Minibinder design against a DJ-1/PfpI family protein

The target was a DJ-1/PfpI family protein.

Target sequence: MNTHVIIYDGYVSFEIMLAMYLMKTKGHIITVGISSDPVRSYEGLMVTPHQSLDEISDRDIEAFIIPGGDISAIQQNERLVSLLKRLNTDHKYIGAICSGVDLLKQTGLLEGKRYTSNDAGHSAAFKVHDNLITAKANGYVDFAIALGQMRGIYSDEADYEETIRFFKYFENA

Starting binder: SSREEREERIEELLQEAKEKYAEKLAELNDDPNERQRVLALFELRGEGYADKLLENEDQDEEEDEEAVKKFAEWFFGIYLQ

This is the structural model for those sequences.
């Protein structure tokens, strides 16, 4: 069971890189594009997706991550929206960060749920509700660590605490 | 056997934690479906944790109690933010 990450022209790669690193503990990391064409991250990275939306299989997806960036490229993509709704119905993990939360809001999947966003009045770095996690851009460390906990990547509480100390507090194990 | 007695006690501790955190989850919002799924996930992971705990034959009841308490705090922490 794999972690899939949608990538698109203008996506902000730093927001999801630690999440990819940690989630690789269980399963493979699959980058997904609207098409098979390479995309350019906000930072200027040229990235060829592993698969297009046409090629992925719901069966292989345990977690789906939506980075922030210029979401105009993906926010009206009916195939992506339909996929997210199916994944939510199947209680797969869905993570969204920065403007990726705005996309998730547009699907209606956040109605009645605890979430955070860039909107005024939302102060939390991240929020978890059932299978959903949302985060602010500068909460990307918390986003990654909490997603890992949702997935169950840590062998025990000591492993979890060590991960926090290492990535968040600059402490060696 | 003492192993069977220890296993039963660990299961009781996990059940007590589940009930305690069920109340805390209910205080956050009125979403019984989330509560049901999070608690079911805790049960599943608690079974694995109990097996791991039983592998350490040198722990006493007090150490088991503290371990289960810490496991539950670790598990439920992200939902109670």
């Amino acid at each position: 069971m794999n972690t899939h990450v949608i990538i698109y022209d203008g996506y902000v790669s730093f927001e999801i890189m630690l999440a990819m690193y940690l989630m690789k503990t269980k399963g493979h990391i699959i980058t997904v594009g609207i098409s098979s064409d390479p995309v350019r991250s906000y930072e200027g990275l040229m990235v060829t997706p592993h698969q297009s939306l046409d090629e992925i299989s719901d069966r292989d997806i345990e977690a789906f991550i939506i980075p922030g960036g210029d979401i105009s490229a993906i926010q009206q993509n009916e195939r992506l929206v339909s996929l997210l709704k199916r994944l939510n119905t199947d209680h797969k993990y869905i993570g969204a960060i920065c403007s990726g939360v705005d996309l998730l809001k547009q699907t209606g999947l956040l109605e009645g749920k605890r979430y955070t966003s860039n909107d005024a009045g939302h102060s939390a770095a991240f929020k978890v509700h059932d299978n959903l996690i949302t985060a602010k851009a500068n909460g990307y460390v918390d986003f990654a660590i909490a997603l890992g906990q949702m997935r169950g990547i840590y062998s025990d509480e000591a492993d979890y605490e060590e991960t926090i100390r290492f990535f968040k507090y600059f402490e060696n194990a | 056997s003492s192993r069977e007695e220890r296993e039963e006690r660990i299961e009781e501790l996990l059940q007590e934690a589940k009930e305690k955190y069920a109340e805390k989850l209910a205080e956050l919002n009125d979403d019984p479906n989330e509560r049901q799924r999070v608690l079911a996930l805790f049960e599943l992971r608690g079974e694995g944790y109990a097996d791991k705990l039983l592998e350490n034959e040198d722990q006493d009841e007090e150490e088991d109690e503290e371990a289960v308490k810490k496991f539950a705090e670790w598990f439920f922490g992200i939902y109670l933010q």

All structures and binding outcomes described here were computed rather than measured.

The first mutant, W74N, ranked better than the starting design. In binder helix 3, Trp74 had rested against target Gln149, Asp156, Glu157 and Tyr160. Asn74 kept the Tyr160 contact and its own backbone hydrogen bond to Gln149, and added hydrogen bonds to target Glu157 and Glu161. A small amide probably suited this acidic patch better than a bulky ring. Binder Asn29 also gained a bond to the backbone of target Gly112, and binder Phe71 met Glu157. This mutant became the template.

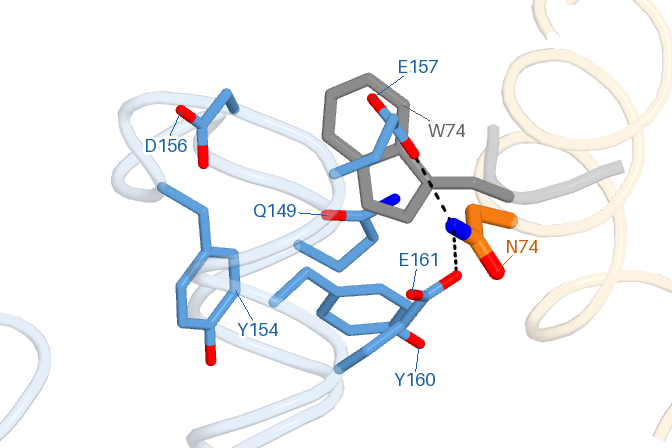
W74N beside target Gln149, Glu157, Tyr160 and Glu161, with the old side chain gray, the new one orange and target residues blue. In every panel, a dashed line is a polar contact in that particular model; the description keeps to bonds found in a majority of the models.

Y79M, also in helix 3, made predicted binding much weaker. Tyr79 had lain against target Val128 while its backbone bonded to target Arg114. The mutant could not be placed reliably, so its contacts were unknown, but a flexible methionine may have been a poor substitute for the flat ring.

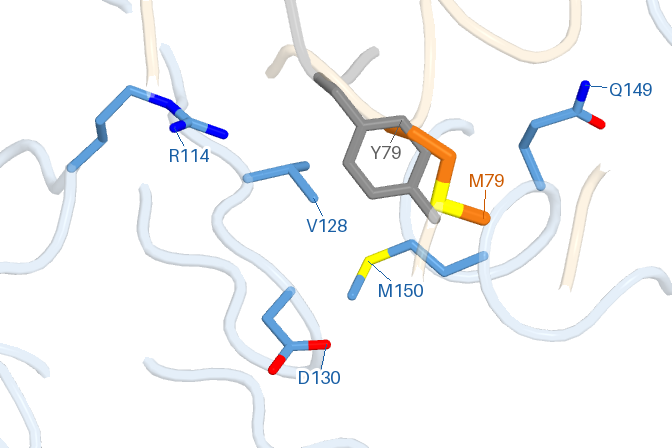
Y79M overlaid on the template's pose, near target Arg114, Val128 and Met150.

Combining R37P in helix 2 with K70D in helix 3 sharply decreased predicted affinity. Arg37 had touched target His91 and formed a salt bridge with target Asp130, while Lys70 had paired with target Glu161. No dependable binding mode emerged. Proline could have distorted the helix and aspartate could have repelled Glu161, but their effects were not separable.

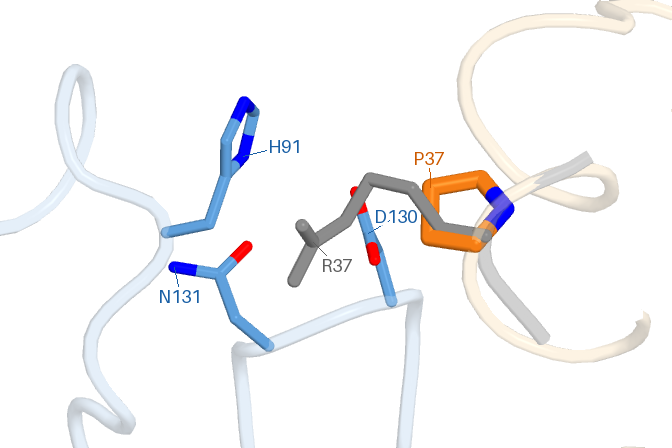
R37P overlaid on the template's pose, near target His91, Asp130 and Asn131.

The R45K mutant ranked far worse than the template. From helix 2, Arg45 had hydrogen-bonded to the target backbone at Gln149, Met150 and Arg151; with lysine, the binder's placement was uncertain. Since the charge was preserved, arginine's reach and broad set of hydrogen-bond donors probably mattered.

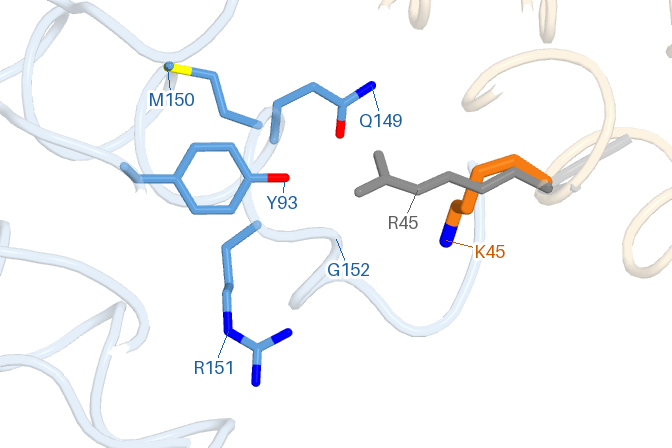
R45K overlaid on the template's pose, near target Gln149, Met150 and Arg151.

With D51N and Y79F together, predicted binding was much weaker. Asp51, in helix 2, had made no consistent target contact, and phenylalanine retained the ring that had met target Val128, yet the mutant found no convincing pose. The bond to target Arg114 had come from Tyr79's backbone, not its hydroxyl, so the contacts did not explain the loss or single out either change.

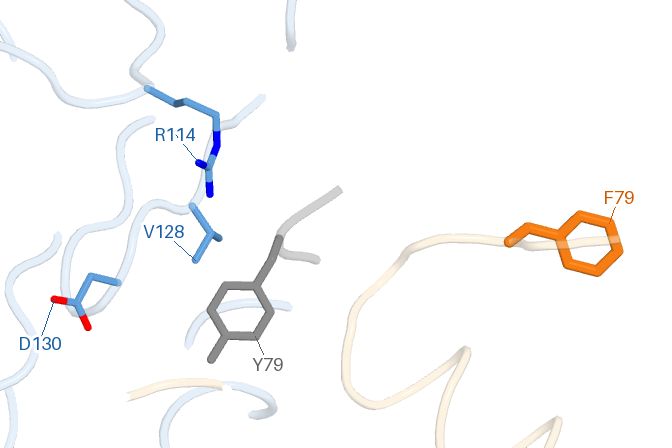
Y79F overlaid on the template's pose, near target Arg114, Val128 and Asp130.

R37M left predicted affinity about unchanged. The binder adopted a different pose, in which Met37 lay against target Met17 and Met20 rather than His91 and Asp130. The tie therefore said little about methionine at the original site, and the template still carried only W74N.

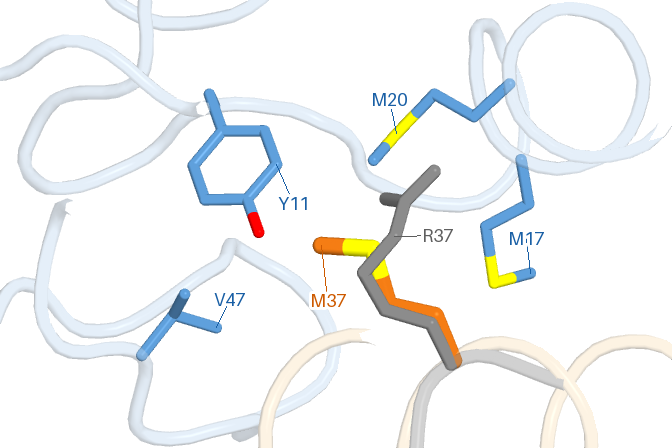
R37M near target Met17 and Met20, with the template overlaid on the new pose.

Two changes in helix 2, E34I and R37K, together increased predicted affinity. Glu34 had formed a salt bridge with target Arg114 and contacted His129 and Asp130. In a shifted pose, Ile34 nestled against target His91, Asp130 and Asn131. Lys37 traded arginine's Asp130 salt bridge for one with target Glu62 and bonded to the backbone of His91.

The preceding binder loop also rearranged its contacts. Asp30 replaced Asp31 as the partner of target Lys113, Asn29 switched from the backbone of target Gly112 to that of Asp130, and Leu28 exchanged packing on Arg114 for a backbone hydrogen bond. The gain may have come from this overall fit, and neither change could be credited alone. Both joined W74N in the template.

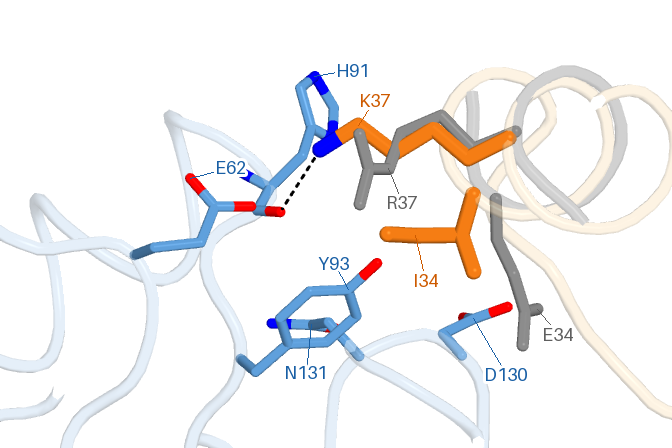
E34I and R37K near target Glu62, His91, Asp130 and Asn131, with the previous template overlaid on the new pose.

The loop change D31E ranked far worse than this template. Asp31 had hydrogen-bonded to target His91 and, through its backbone, to target Asp130. Glu31 kept the backbone bond but lost His91 and brought its negative charge close to Asp130. Binder Asn29 lost its bond too, and binder Asp30 let go of target Lys113 and His129. Repulsion involving the longer acid plausibly unsettled the loop.

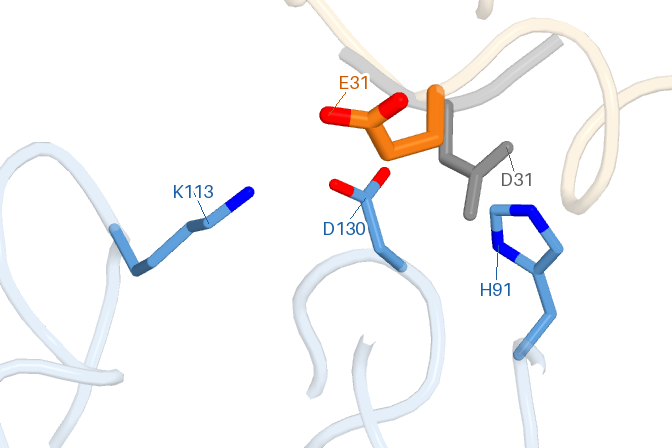
D31E beside target His91, Lys113 and Asp130.

Predicted binding was weaker with N29D, in the same loop. Asn29 had bonded to the backbone of target Asp130, whereas Asp29 only grazed target His129. Binder Leu28 lost its bond to target Arg114, and binder Asp30 its links to Lys113 and His129. Aspartate's side chain lacks the amide's hydrogen-bond donor, which may have loosened the loop.

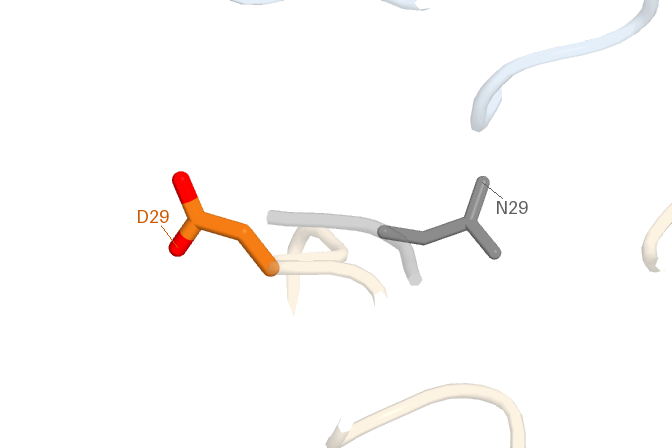
N29D, with the template overlaid on the new pose.

Pairing D31E with F75M brought a large decrease in predicted affinity. Phe75, in helix 3, had bonded through its backbone to target Gln149, and Asp31 had held target His91 and Asp130. The mutant had no trustworthy pose. Because D31E alone had already been very costly, the effect of F75M remained unknown.

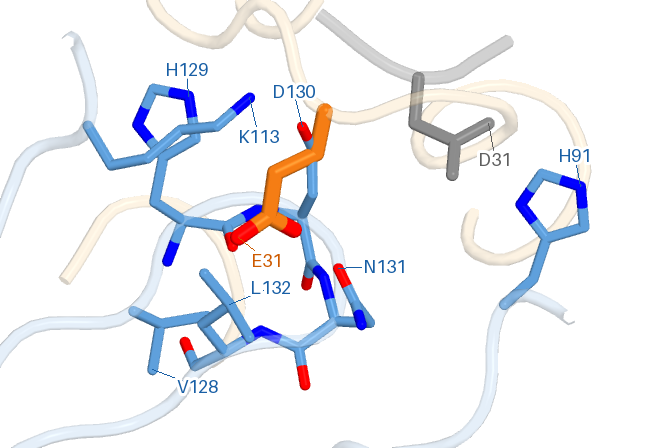
D31E overlaid on the template's pose, near target His91, Lys113 and Asp130.

The mutant carrying I34E and R45E ranked far worse. In the template, Ile34 sat against target His91, Asp130 and Asn131, while Arg45 now bonded to target Gln149, touched Asp156 and formed a salt bridge with Glu157. The mutant could not be positioned with confidence. Both new glutamates would have faced acidic target residues, so repulsion at either site was plausible.

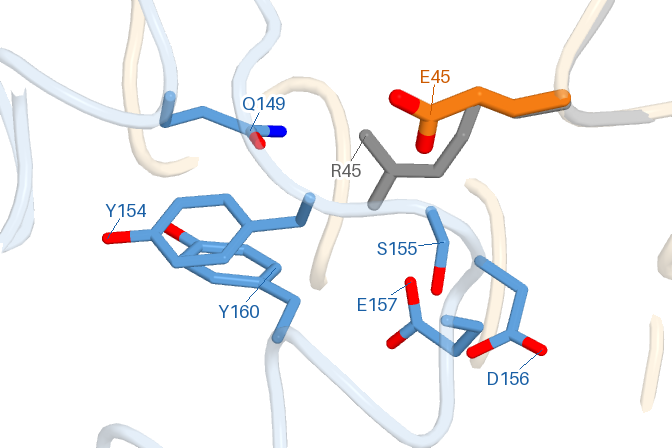
R45E overlaid on the template's pose, near target Gln149, Asp156 and Glu157.

N29Q with I78L gave weaker predicted binding. Gln29 still bonded to the backbone of target Asp130, also reached that of Val128, and leaned on His129. In helix 3, Ile78 had fitted among target Phe126, Val128, Ala146 and Gln149, but Leu78 kept only Val128 and Gln149. Binder Lys37 lost target Glu62, and binder Phe75 its bond to Gln149. Looser packing was one possible cause, although neither change was tested alone.

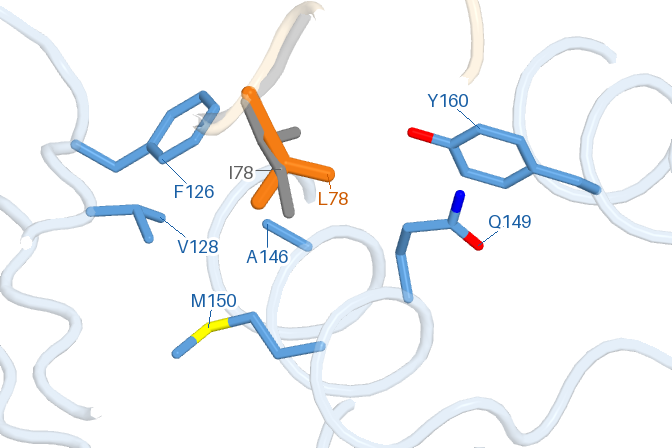
I78L among target Phe126, Val128, Ala146 and Gln149.

Predicted affinity decreased steeply with R45Q. In place of arginine's hydrogen bond to target Gln149 and salt bridge with Glu157, Gln45 merely brushed target Gln149, Gly152 and Tyr154. Binder Asp30 and Asp31 also lost hydrogen bonds to the target. Taken with the lysine and glutamate mutants, this suggested that position 45 needed both positive charge and arginine's shape.

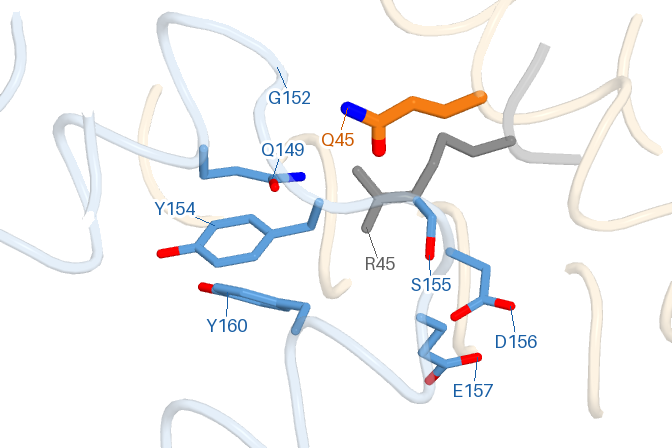
R45Q beside target Gln149, Gly152, Tyr154 and Glu157.

D31N ranked about level with the template. Asn31 reproduced aspartate's contacts with target His91 and Asp130. Set against D31E, this implied that a short polar side chain mattered more here than a negative charge. The template kept Asp31.

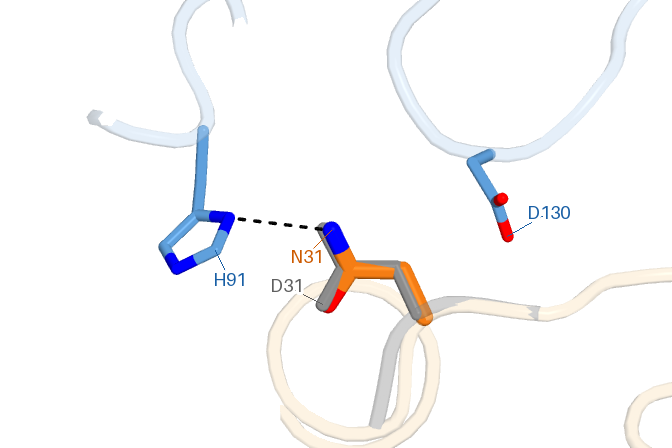
D31N beside target His91 and Asp130.

Introducing Y49R and I78F made predicted binding much weaker. Tyr49, in helix 2, had rested on target Glu157, which Arg49 scarcely reached. Phe78 kept isoleucine's partners and added target Met150, and binder Asp31 gained packing on target His91. However, binder Arg45 lost its salt bridge to Glu157, and binder Asn74 and Phe75 lost their bonds to target Glu161 and Gln149, respectively. The larger ring may have displaced helix 3, or the new arginine may have disturbed Arg45.

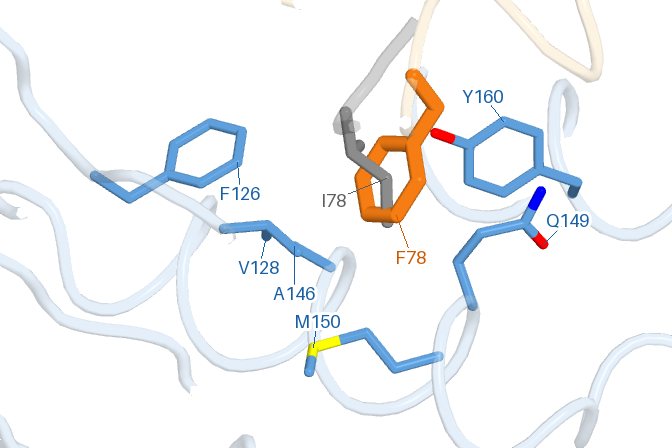
I78F among target Phe126, Val128, Ala146, Gln149 and Met150.

The best design overall carried E34I, R37K and W74N. It ranked far better than the start, and its interface was predicted with confidence.

Final binder: SSREEREERIEELLQEAKEKYAEKLAELNDDPNIRQKVLALFELRGEGYADKLLENEDQDEEEDEEAVKKFAENFFGIYLQ

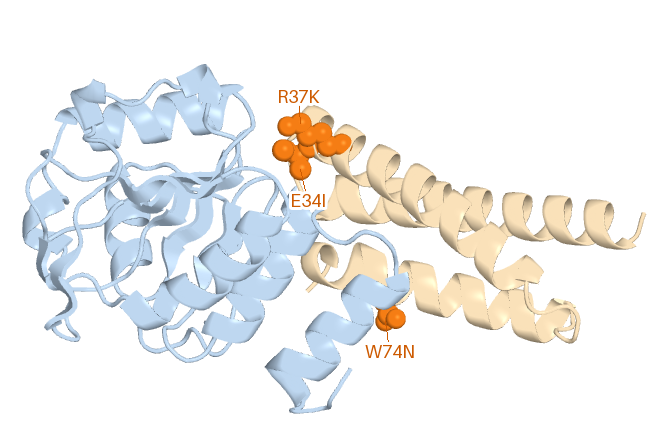
The final complex, with the target pale blue, the binder pale orange and the side chains changed by E34I, R37K and W74N as orange spheres.

At the target's acidic patch around Glu157 and Glu161, the predictions favored hydrogen-bond donors: a small amide at binder position 74 and specifically arginine at 45. On the more hydrophobic surface formed by target Phe126, Val128, Ala146 and Met150, they favored keeping the binder's branched Ile78 and aromatic Tyr79, although position 78 was only varied alongside other changes. Near target His91 and Asp130, they preferred nonpolar Ile34 together with positive Lys37, which reached target Glu62. The binder loop did best with an amide at 29, aspartate at 30 facing target Lys113, and a short polar residue, aspartate or asparagine, at 31.

The predictions disfavored an acid at binder position 29, a longer acid at 31, methionine at 79 and every tested replacement of Arg45. Proline in helix 2 and new acids facing target carboxylates also fared badly, though only in double mutants. Chemical similarity was a poor guide, since changes as modest as R45K and D31E greatly weakened predicted binding.